# Shaping a minibinder against a bacterial HPr domain-containing protein

The target was a bacterial HPr domain-containing protein.

Target sequence: MEIRQREMVIANRFGLHGRTSAILVETARKFEAEIKLVKDDMEADCKSILDVMSMACTKGTPVSIKASGPDAEEALAALAGLIAEGFGEQ

Starting binder sequence: LTPAERRAIRAERLRAVDAFDVQVGELIDKVRAMRNPRGLELLRRGRTRARQARYWARRDLARTRALILEAWDYLDQLYEVIAEYDRQ

Modelled complex:
Amino acid sequence: MEIRQREMVIANRFGLHGRTSAILVETARKFEAEIKLVKDDMEADCKSILDVMSMACTKGTPVSIKASGPDAEEALAALAGLIAEGFGEQ
Amino acid sequence: LTPAERRAIRAERLRAVDAFDVQVGELIDKVRAMRNPRGLELLRRGRTRARQARYWARRDLARTRALILEAWDYLDQLYEVIAEYDRQ
């Protein structure tokens, strides 16, 4: 109940880089929930552009999104949708 | 900023430079095989900014941040060049 989580794989050709990380962060900032991008043992605050970029998530990288807070389910759905769509990038 | 906070910010920014290097490493052979002068110049400029960001990381964290963002902007432009090349 405190944390909503969904596992995914980065599918877009270039993964998380400047533009795609900015899209993720911009979307995450619309929600009150605390949102983390998880790769291996590391977590990044999805509201911090440098934190997200530092994860080096390339195509094929397994990740999960963790969200907690009043709008956590909506936040998780939105970010999972972005990842599934590949941020509008092949 | 306390010394601990400064160290944490420096570590974050150095990780972002490391991530840039990982991304470039995955592209370098493709960019060289393309033999596209714009792509090669973007690669060079981005790598120069990343190198400068490491130099400034112990000297000026604001400048480090700016240089990281410049490096990633060159990388974004490089991705556009690669995408255009592949569409031909």

All structures and outcomes described here are computed predictions that have not been verified by experiment.

## The binder's Trp72 and Arg15

The first candidate carried Trp72→Ile in binder helix 3, where the tryptophan rested against the target's His17 and Met53. Versus the starting design, the initial incumbent, it was predicted to bind worse. It could not be placed reliably on the target, but isoleucine probably covered too little of the surface under the broad indole ring.

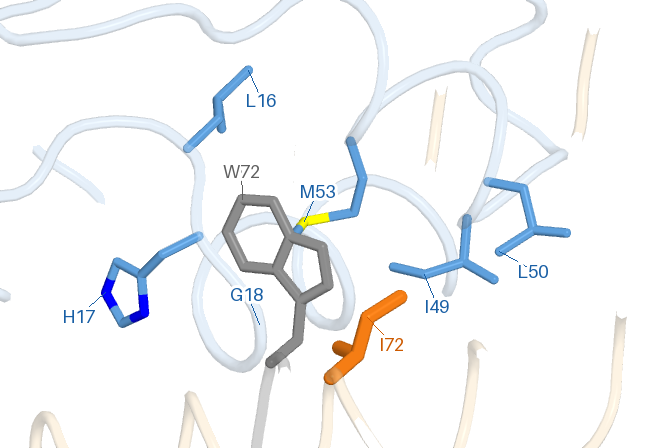
Trp72→Ile near target His17 and Met53, with the old side chain in gray, the new one in orange and target residues in blue. These views use one predicted model apiece and draw its polar contacts as dashes; the description keeps to bonds found in a majority of the models.

Arg15→His changed a helix 1 residue that only grazed target Asp51 and Ser54. With this mutation, the modelled association seemed to deteriorate. No dependable binding geometry emerged, and the arginine's faint contacts did not explain the loss.

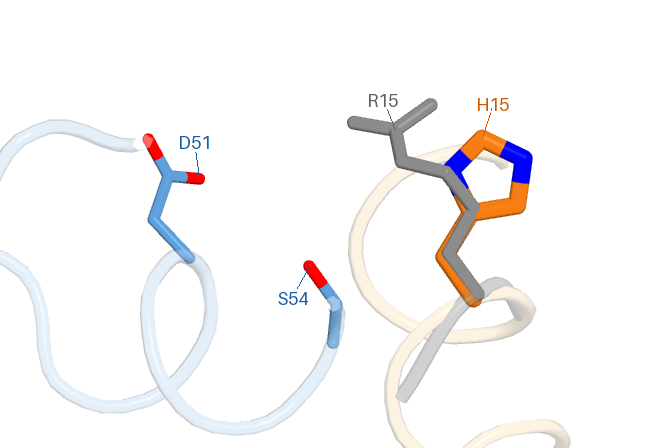
Arg15→His beside target Asp51 and Ser54.

Arg15→Gln put a neutral, flexible side chain at the same site. Carrying it, the binder formed a weaker predicted interaction than the incumbent did. Its placement was also uncertain. Arginine may have offered a loose attraction to target Asp51 that neither replacement supplied.

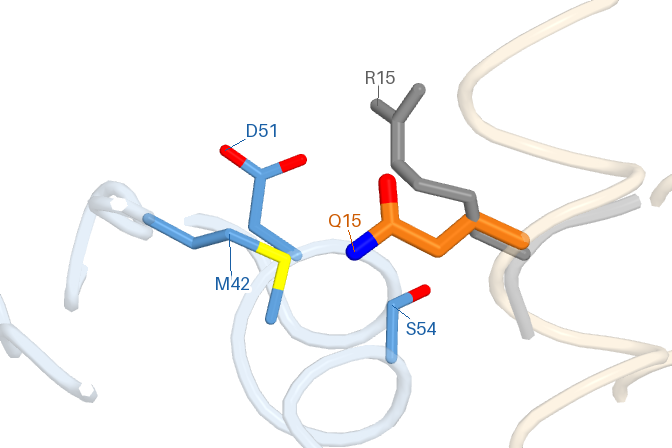
Arg15→Gln with target Met42, Asp51 and Ser54.

Trp72→Leu returned to the ring lying on target His17 and Met53. It was a large predicted loss for binding, with no trustworthy arrangement of the complex. Both aliphatic replacements had fallen short, suggesting that hydrophobicity alone could not stand in for a large, flat ring.

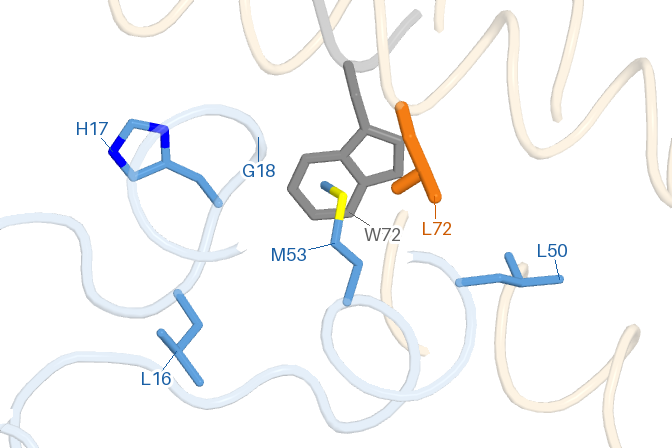
Trp72→Leu with target His17, Leu50 and Met53.

## Along the binder's first helix

Lys30→Glu reversed a positive charge that lay close to the likewise positive target Arg13. Against the incumbent, this candidate was predicted to bind about equally well, and it was not kept. Glu30 formed a salt bridge with that arginine, but the cost of drawing both charges away from water may have cancelled the benefit.

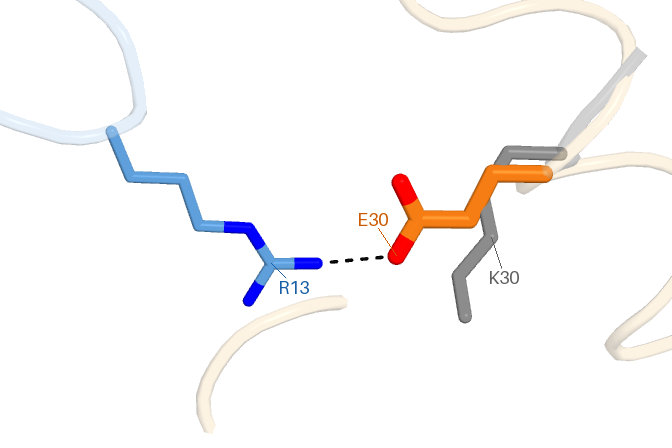
Lys30→Glu opposite target Arg13.

Gln23→His replaced an amide that hydrogen-bonded to the backbone of target Leu16. With histidine, the computed association seemed to improve, and this candidate became the incumbent. His23 kept the bond and also leaned on target Thr58, which gained a hydrogen bond from binder Glu26. The ring probably helped by adding packing while remaining polar.

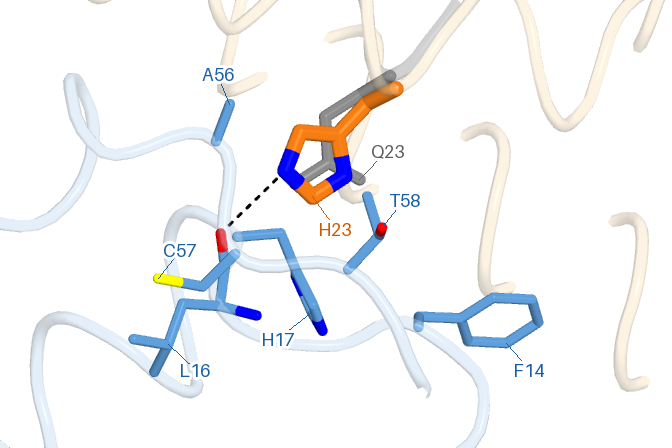
Gln23→His among target Phe14, Leu16 and Thr58.

Glu12→Asp shortened an acidic residue that sat near target Asp51 and bonded through its own backbone to target Ser54. The resulting predicted interaction roughly matched the incumbent's, so Glu12 stayed. Asp12 merely brushed the serine, and the bond from binder Glu26 to target Thr58 disappeared. Reduced repulsion may have been offset by the lost hydrogen bonds.

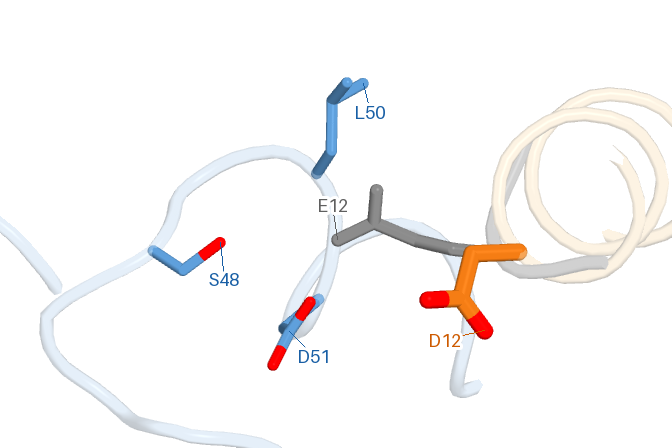
Glu12→Asp near target Ser48, Leu50 and Asp51.

Leu27→Val trimmed a side chain that had no consistent contact with the target. It was a large predicted gain for binding and joined His23 in the incumbent. Val27 nestled against target Phe14, and binder His23 gained a hydrogen bond to that residue's backbone. The smaller side chain plausibly let this target loop settle more snugly against the helix.

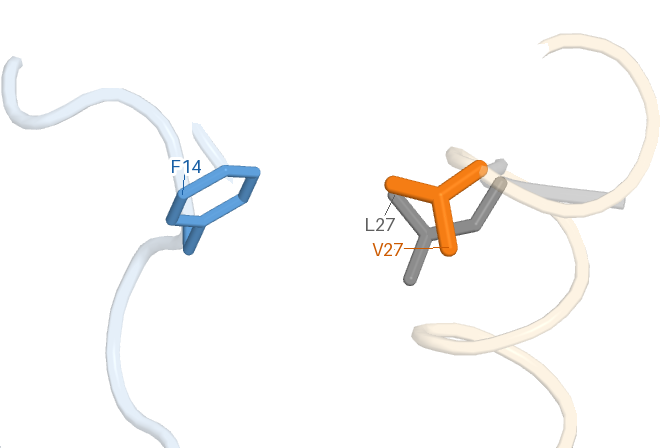
Leu27→Val beside target Phe14.

## Around the target's Arg13–His17 loop

Asp86→Arg, in binder helix 3, altered the salt-bridge partner of target Arg13. Compared with the incumbent, the candidate was predicted to bind far worse. Arg86 still lay against the target arginine, but attraction had given way to like charges side by side, the likely source of the penalty.

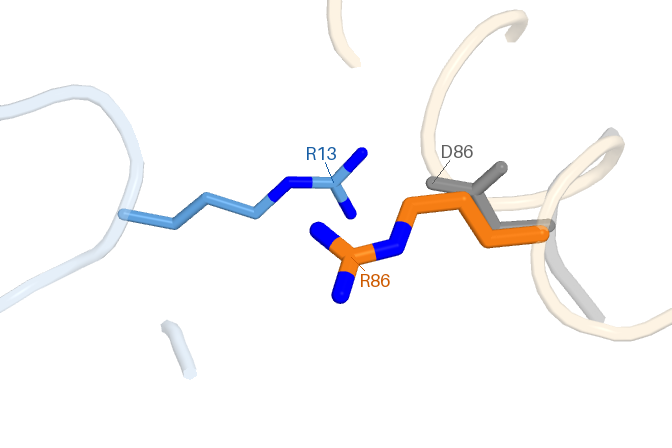
Diagram of Asp86→Arg with target Arg13.

Tyr79→Trp enlarged a helix 3 aromatic that pressed on target Phe14 and His17. With it, the modelled association seemed to deteriorate sharply. Trp79 touched the same residues, but binder His23 lost its bond to the target Phe14 backbone. The bulkier ring may have disturbed the loop's fit against both binder helices.

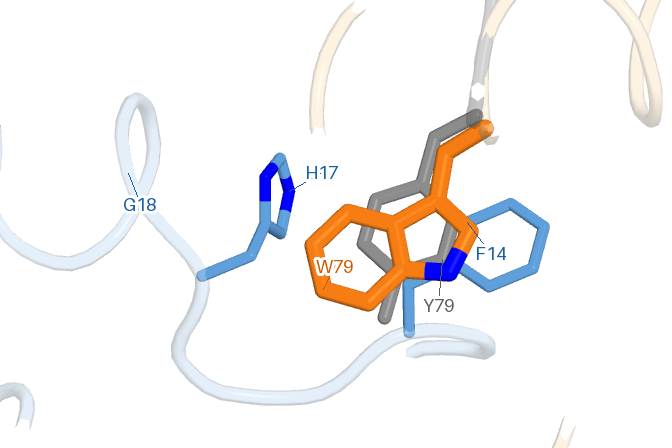
Tyr79→Trp with target Phe14, His17 and Gly18.

His23→Phe exchanged the helix 1 ring that bonded to the backbones of target Phe14 and Leu16 and touched target Thr58. Carrying phenylalanine, the binder had a weaker computed interaction than the incumbent. Phe23 contacted target Leu16, Ala56, Cys57 and Thr58, but this wider packing apparently did not repay the missing hydrogen bonds.

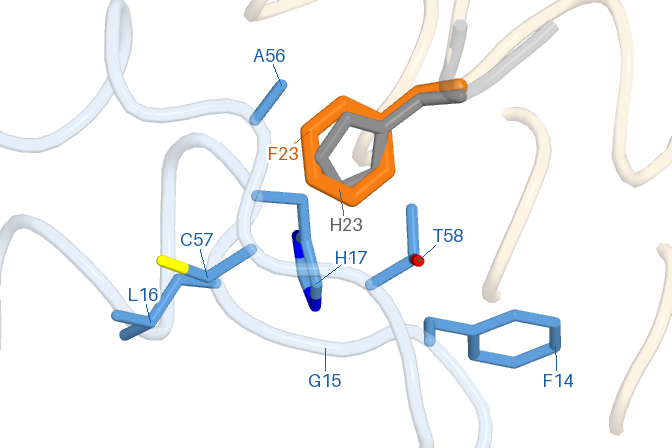
His23→Phe among target Leu16, Ala56, Cys57 and Thr58.

## Opposite the target's helices

Arg15→Trp placed an indole in binder helix 1, where arginine now skimmed target Met42 and Ser54. The mutation was a large loss for predicted binding, and no reliable docking geometry resulted. Like histidine and glutamine, tryptophan gave up a dependable positive charge, and its bulk may have added to the cost.

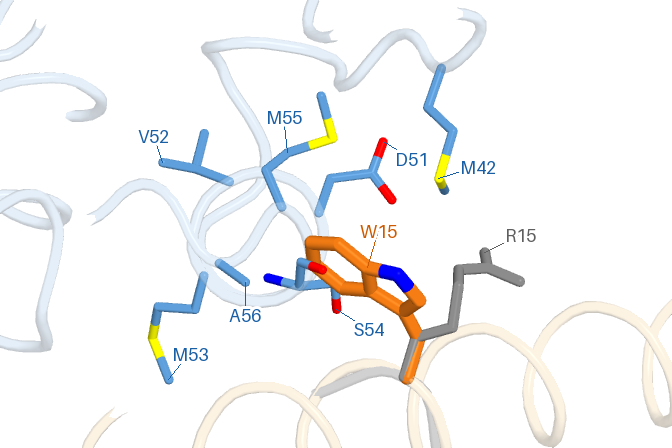
Arg15→Trp laid onto the earlier design's pose, near target Met42, Asp51 and Ser54.

Next door, Ala16→Val enlarged a residue whose backbone hydrogen-bonded to target Ser54. Versus the incumbent, this candidate was expected to bind better, and it took over, retaining His23 and Val27. Val16 fitted against target Leu50, Met53 and Ser54, so its extra methyl groups probably covered a largely hydrophobic patch that alanine could not reach.

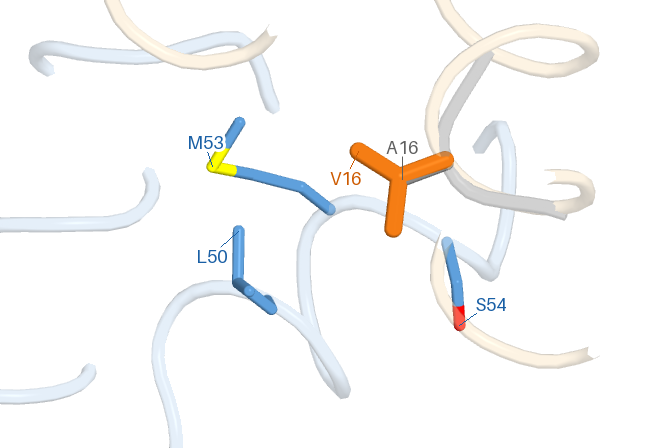
Ala16→Val facing target Leu50, Met53 and Ser54.

Asp76→Ser changed a helix 3 residue that hydrogen-bonded to target His17 and to the backbones of target Gly18 and Arg19, resting against the latter two. With serine, the predicted association seemed to deteriorate. Only the bond to the histidine survived. A carboxylate suits the free backbone NH groups at the start of a helix, and a short, neutral hydroxyl was probably a poor substitute.

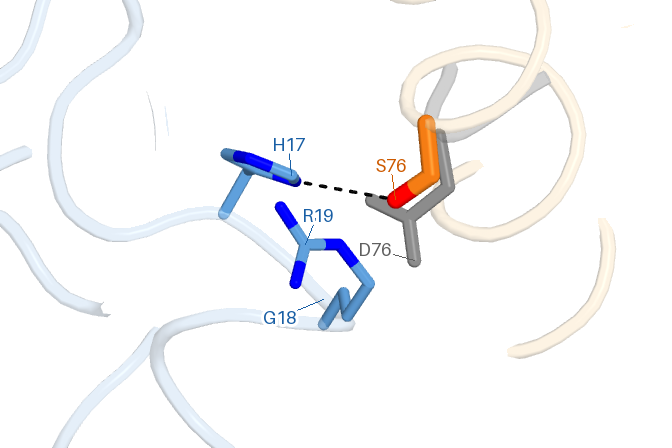
Asp76→Ser with target His17, Gly18 and Arg19.

## Across the binder's two contact helices

Ala83→Tyr added a ring in helix 3, where alanine scarcely reached target Arg13. The binder's modelled interaction was about level with the incumbent's, and the mutation was set aside. Tyr83 met target Phe14, perhaps adding little because binder Val27, Tyr79 and Ile82 already covered that residue.

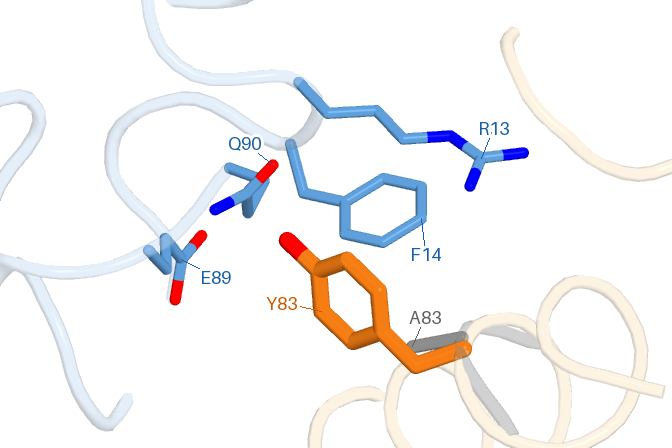
Ala83→Tyr near target Arg13, Phe14, Glu89 and Gln90.

His23→Leu revisited the helix 1 histidine that bonded to the backbones of target Phe14 and Leu16 and leaned on target Thr58. It was a predicted loss for binding. Leu23 touched target His17 instead. As with phenylalanine, the likely problem was a side chain unable to form hydrogen bonds.

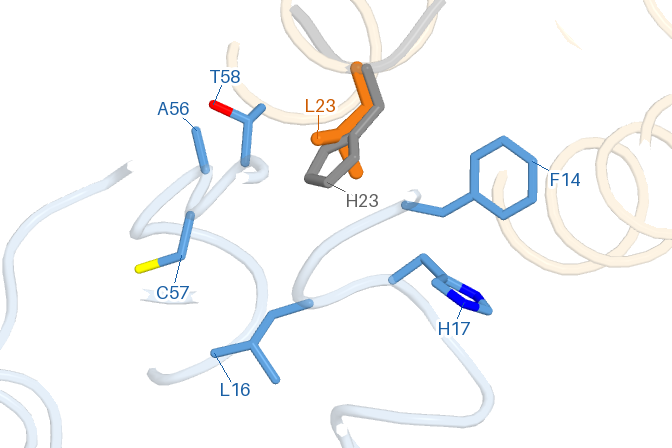
His23→Leu among target Phe14, Leu16, His17 and Thr58.

Val27→Phe enlarged the helix 1 residue lying against target Phe14. Relative to the incumbent, it was computed to bind about equally well, so valine remained. Phe27 reached both Arg13 and Phe14 of the target, while binder His23 lost its bond to the latter's backbone. Extra packing may have balanced that loss, a compensation the original leucine had lacked.

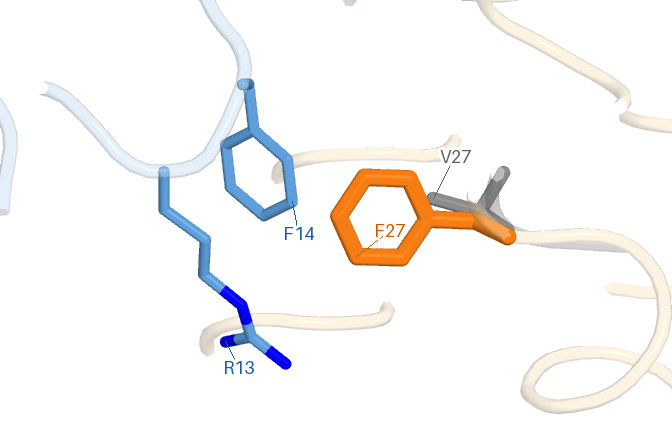
Val27→Phe beside target Arg13 and Phe14.

Ile68→Tyr changed a helix 3 residue in glancing contact with target Leu50 and Met53. With tyrosine, the modelled association seemed to weaken. Tyr68 settled on target Leu50, but binder Arg65 lost its contact with that leucine, and binder Val16 lost touch with target Met53. The ring probably crowded an area that was already well fitted.

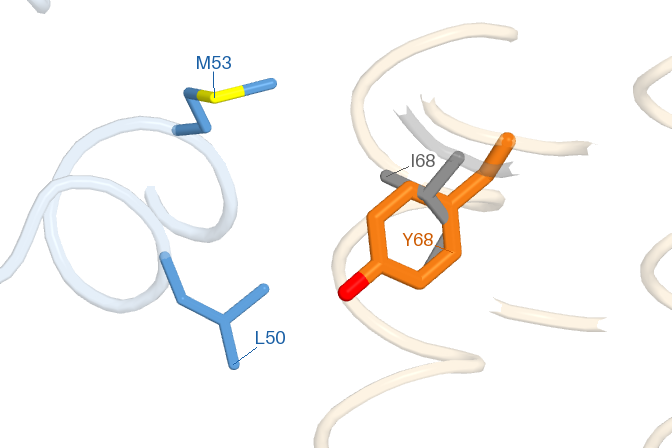
Ile68→Tyr with target Leu50 and Met53.

## The whole interface

The best design overall carried Ala16→Val, Gln23→His and Leu27→Val, all in helix 1, and was predicted to bind far better than the starting design. Its interface was modelled with confidence.

Final binder sequence: LTPAERRAIRAERLRVVDAFDVHVGEVIDKVRAMRNPRGLELLRRGRTRARQARYWARRDLARTRALILEAWDYLDQLYEVIAEYDRQ

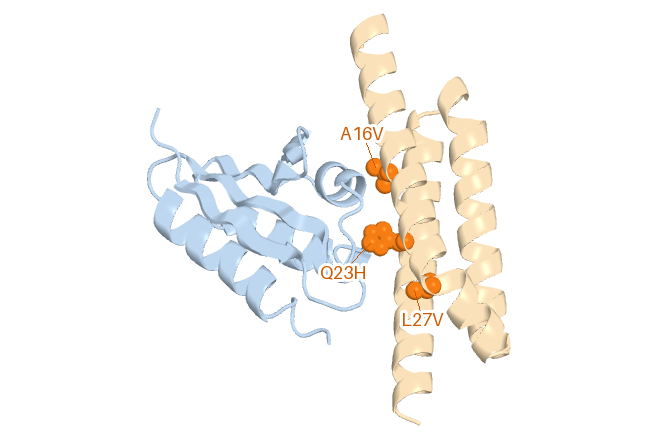
The final complex, with the target in pale blue, the binder in pale orange and the side chains that differ from the start as orange spheres.

On binder helix 1, the predictions favored valine at position 16 against target Leu50 and Met53, and a hydrogen-bonding ring, histidine, at 23 for the backbone of target Phe14 and Leu16. At 27 they favored a hydrophobic residue that met target Phe14, with compact valine doing as well as phenylalanine. Binder Ala19, Val22 and Glu26 supplied further packing along the target's Ser54–Thr58 stretch but were never varied.

On helix 3, the predictions favored keeping the broad ring of Trp72 over target His17 and Met53, and Tyr79 against target Phe14 and His17. They also favored acidic side chains at 76, for the target's His17–Arg19 segment, and at 86, for target Arg13.

The changes to avoid, by these predictions, were aliphatic residues at binder position 72, nonpolar ones at 23, serine at 76, a positive charge at 86, extra bulk at 68 or 79, and replacement of Arg15, however slight its contacts looked. Easing like-charge pairs at 12 or 30, or adding a ring at 83, brought no clear predicted benefit. New contacts tended to pay off when they preserved the binder's hydrogen bonds to the target's backbone.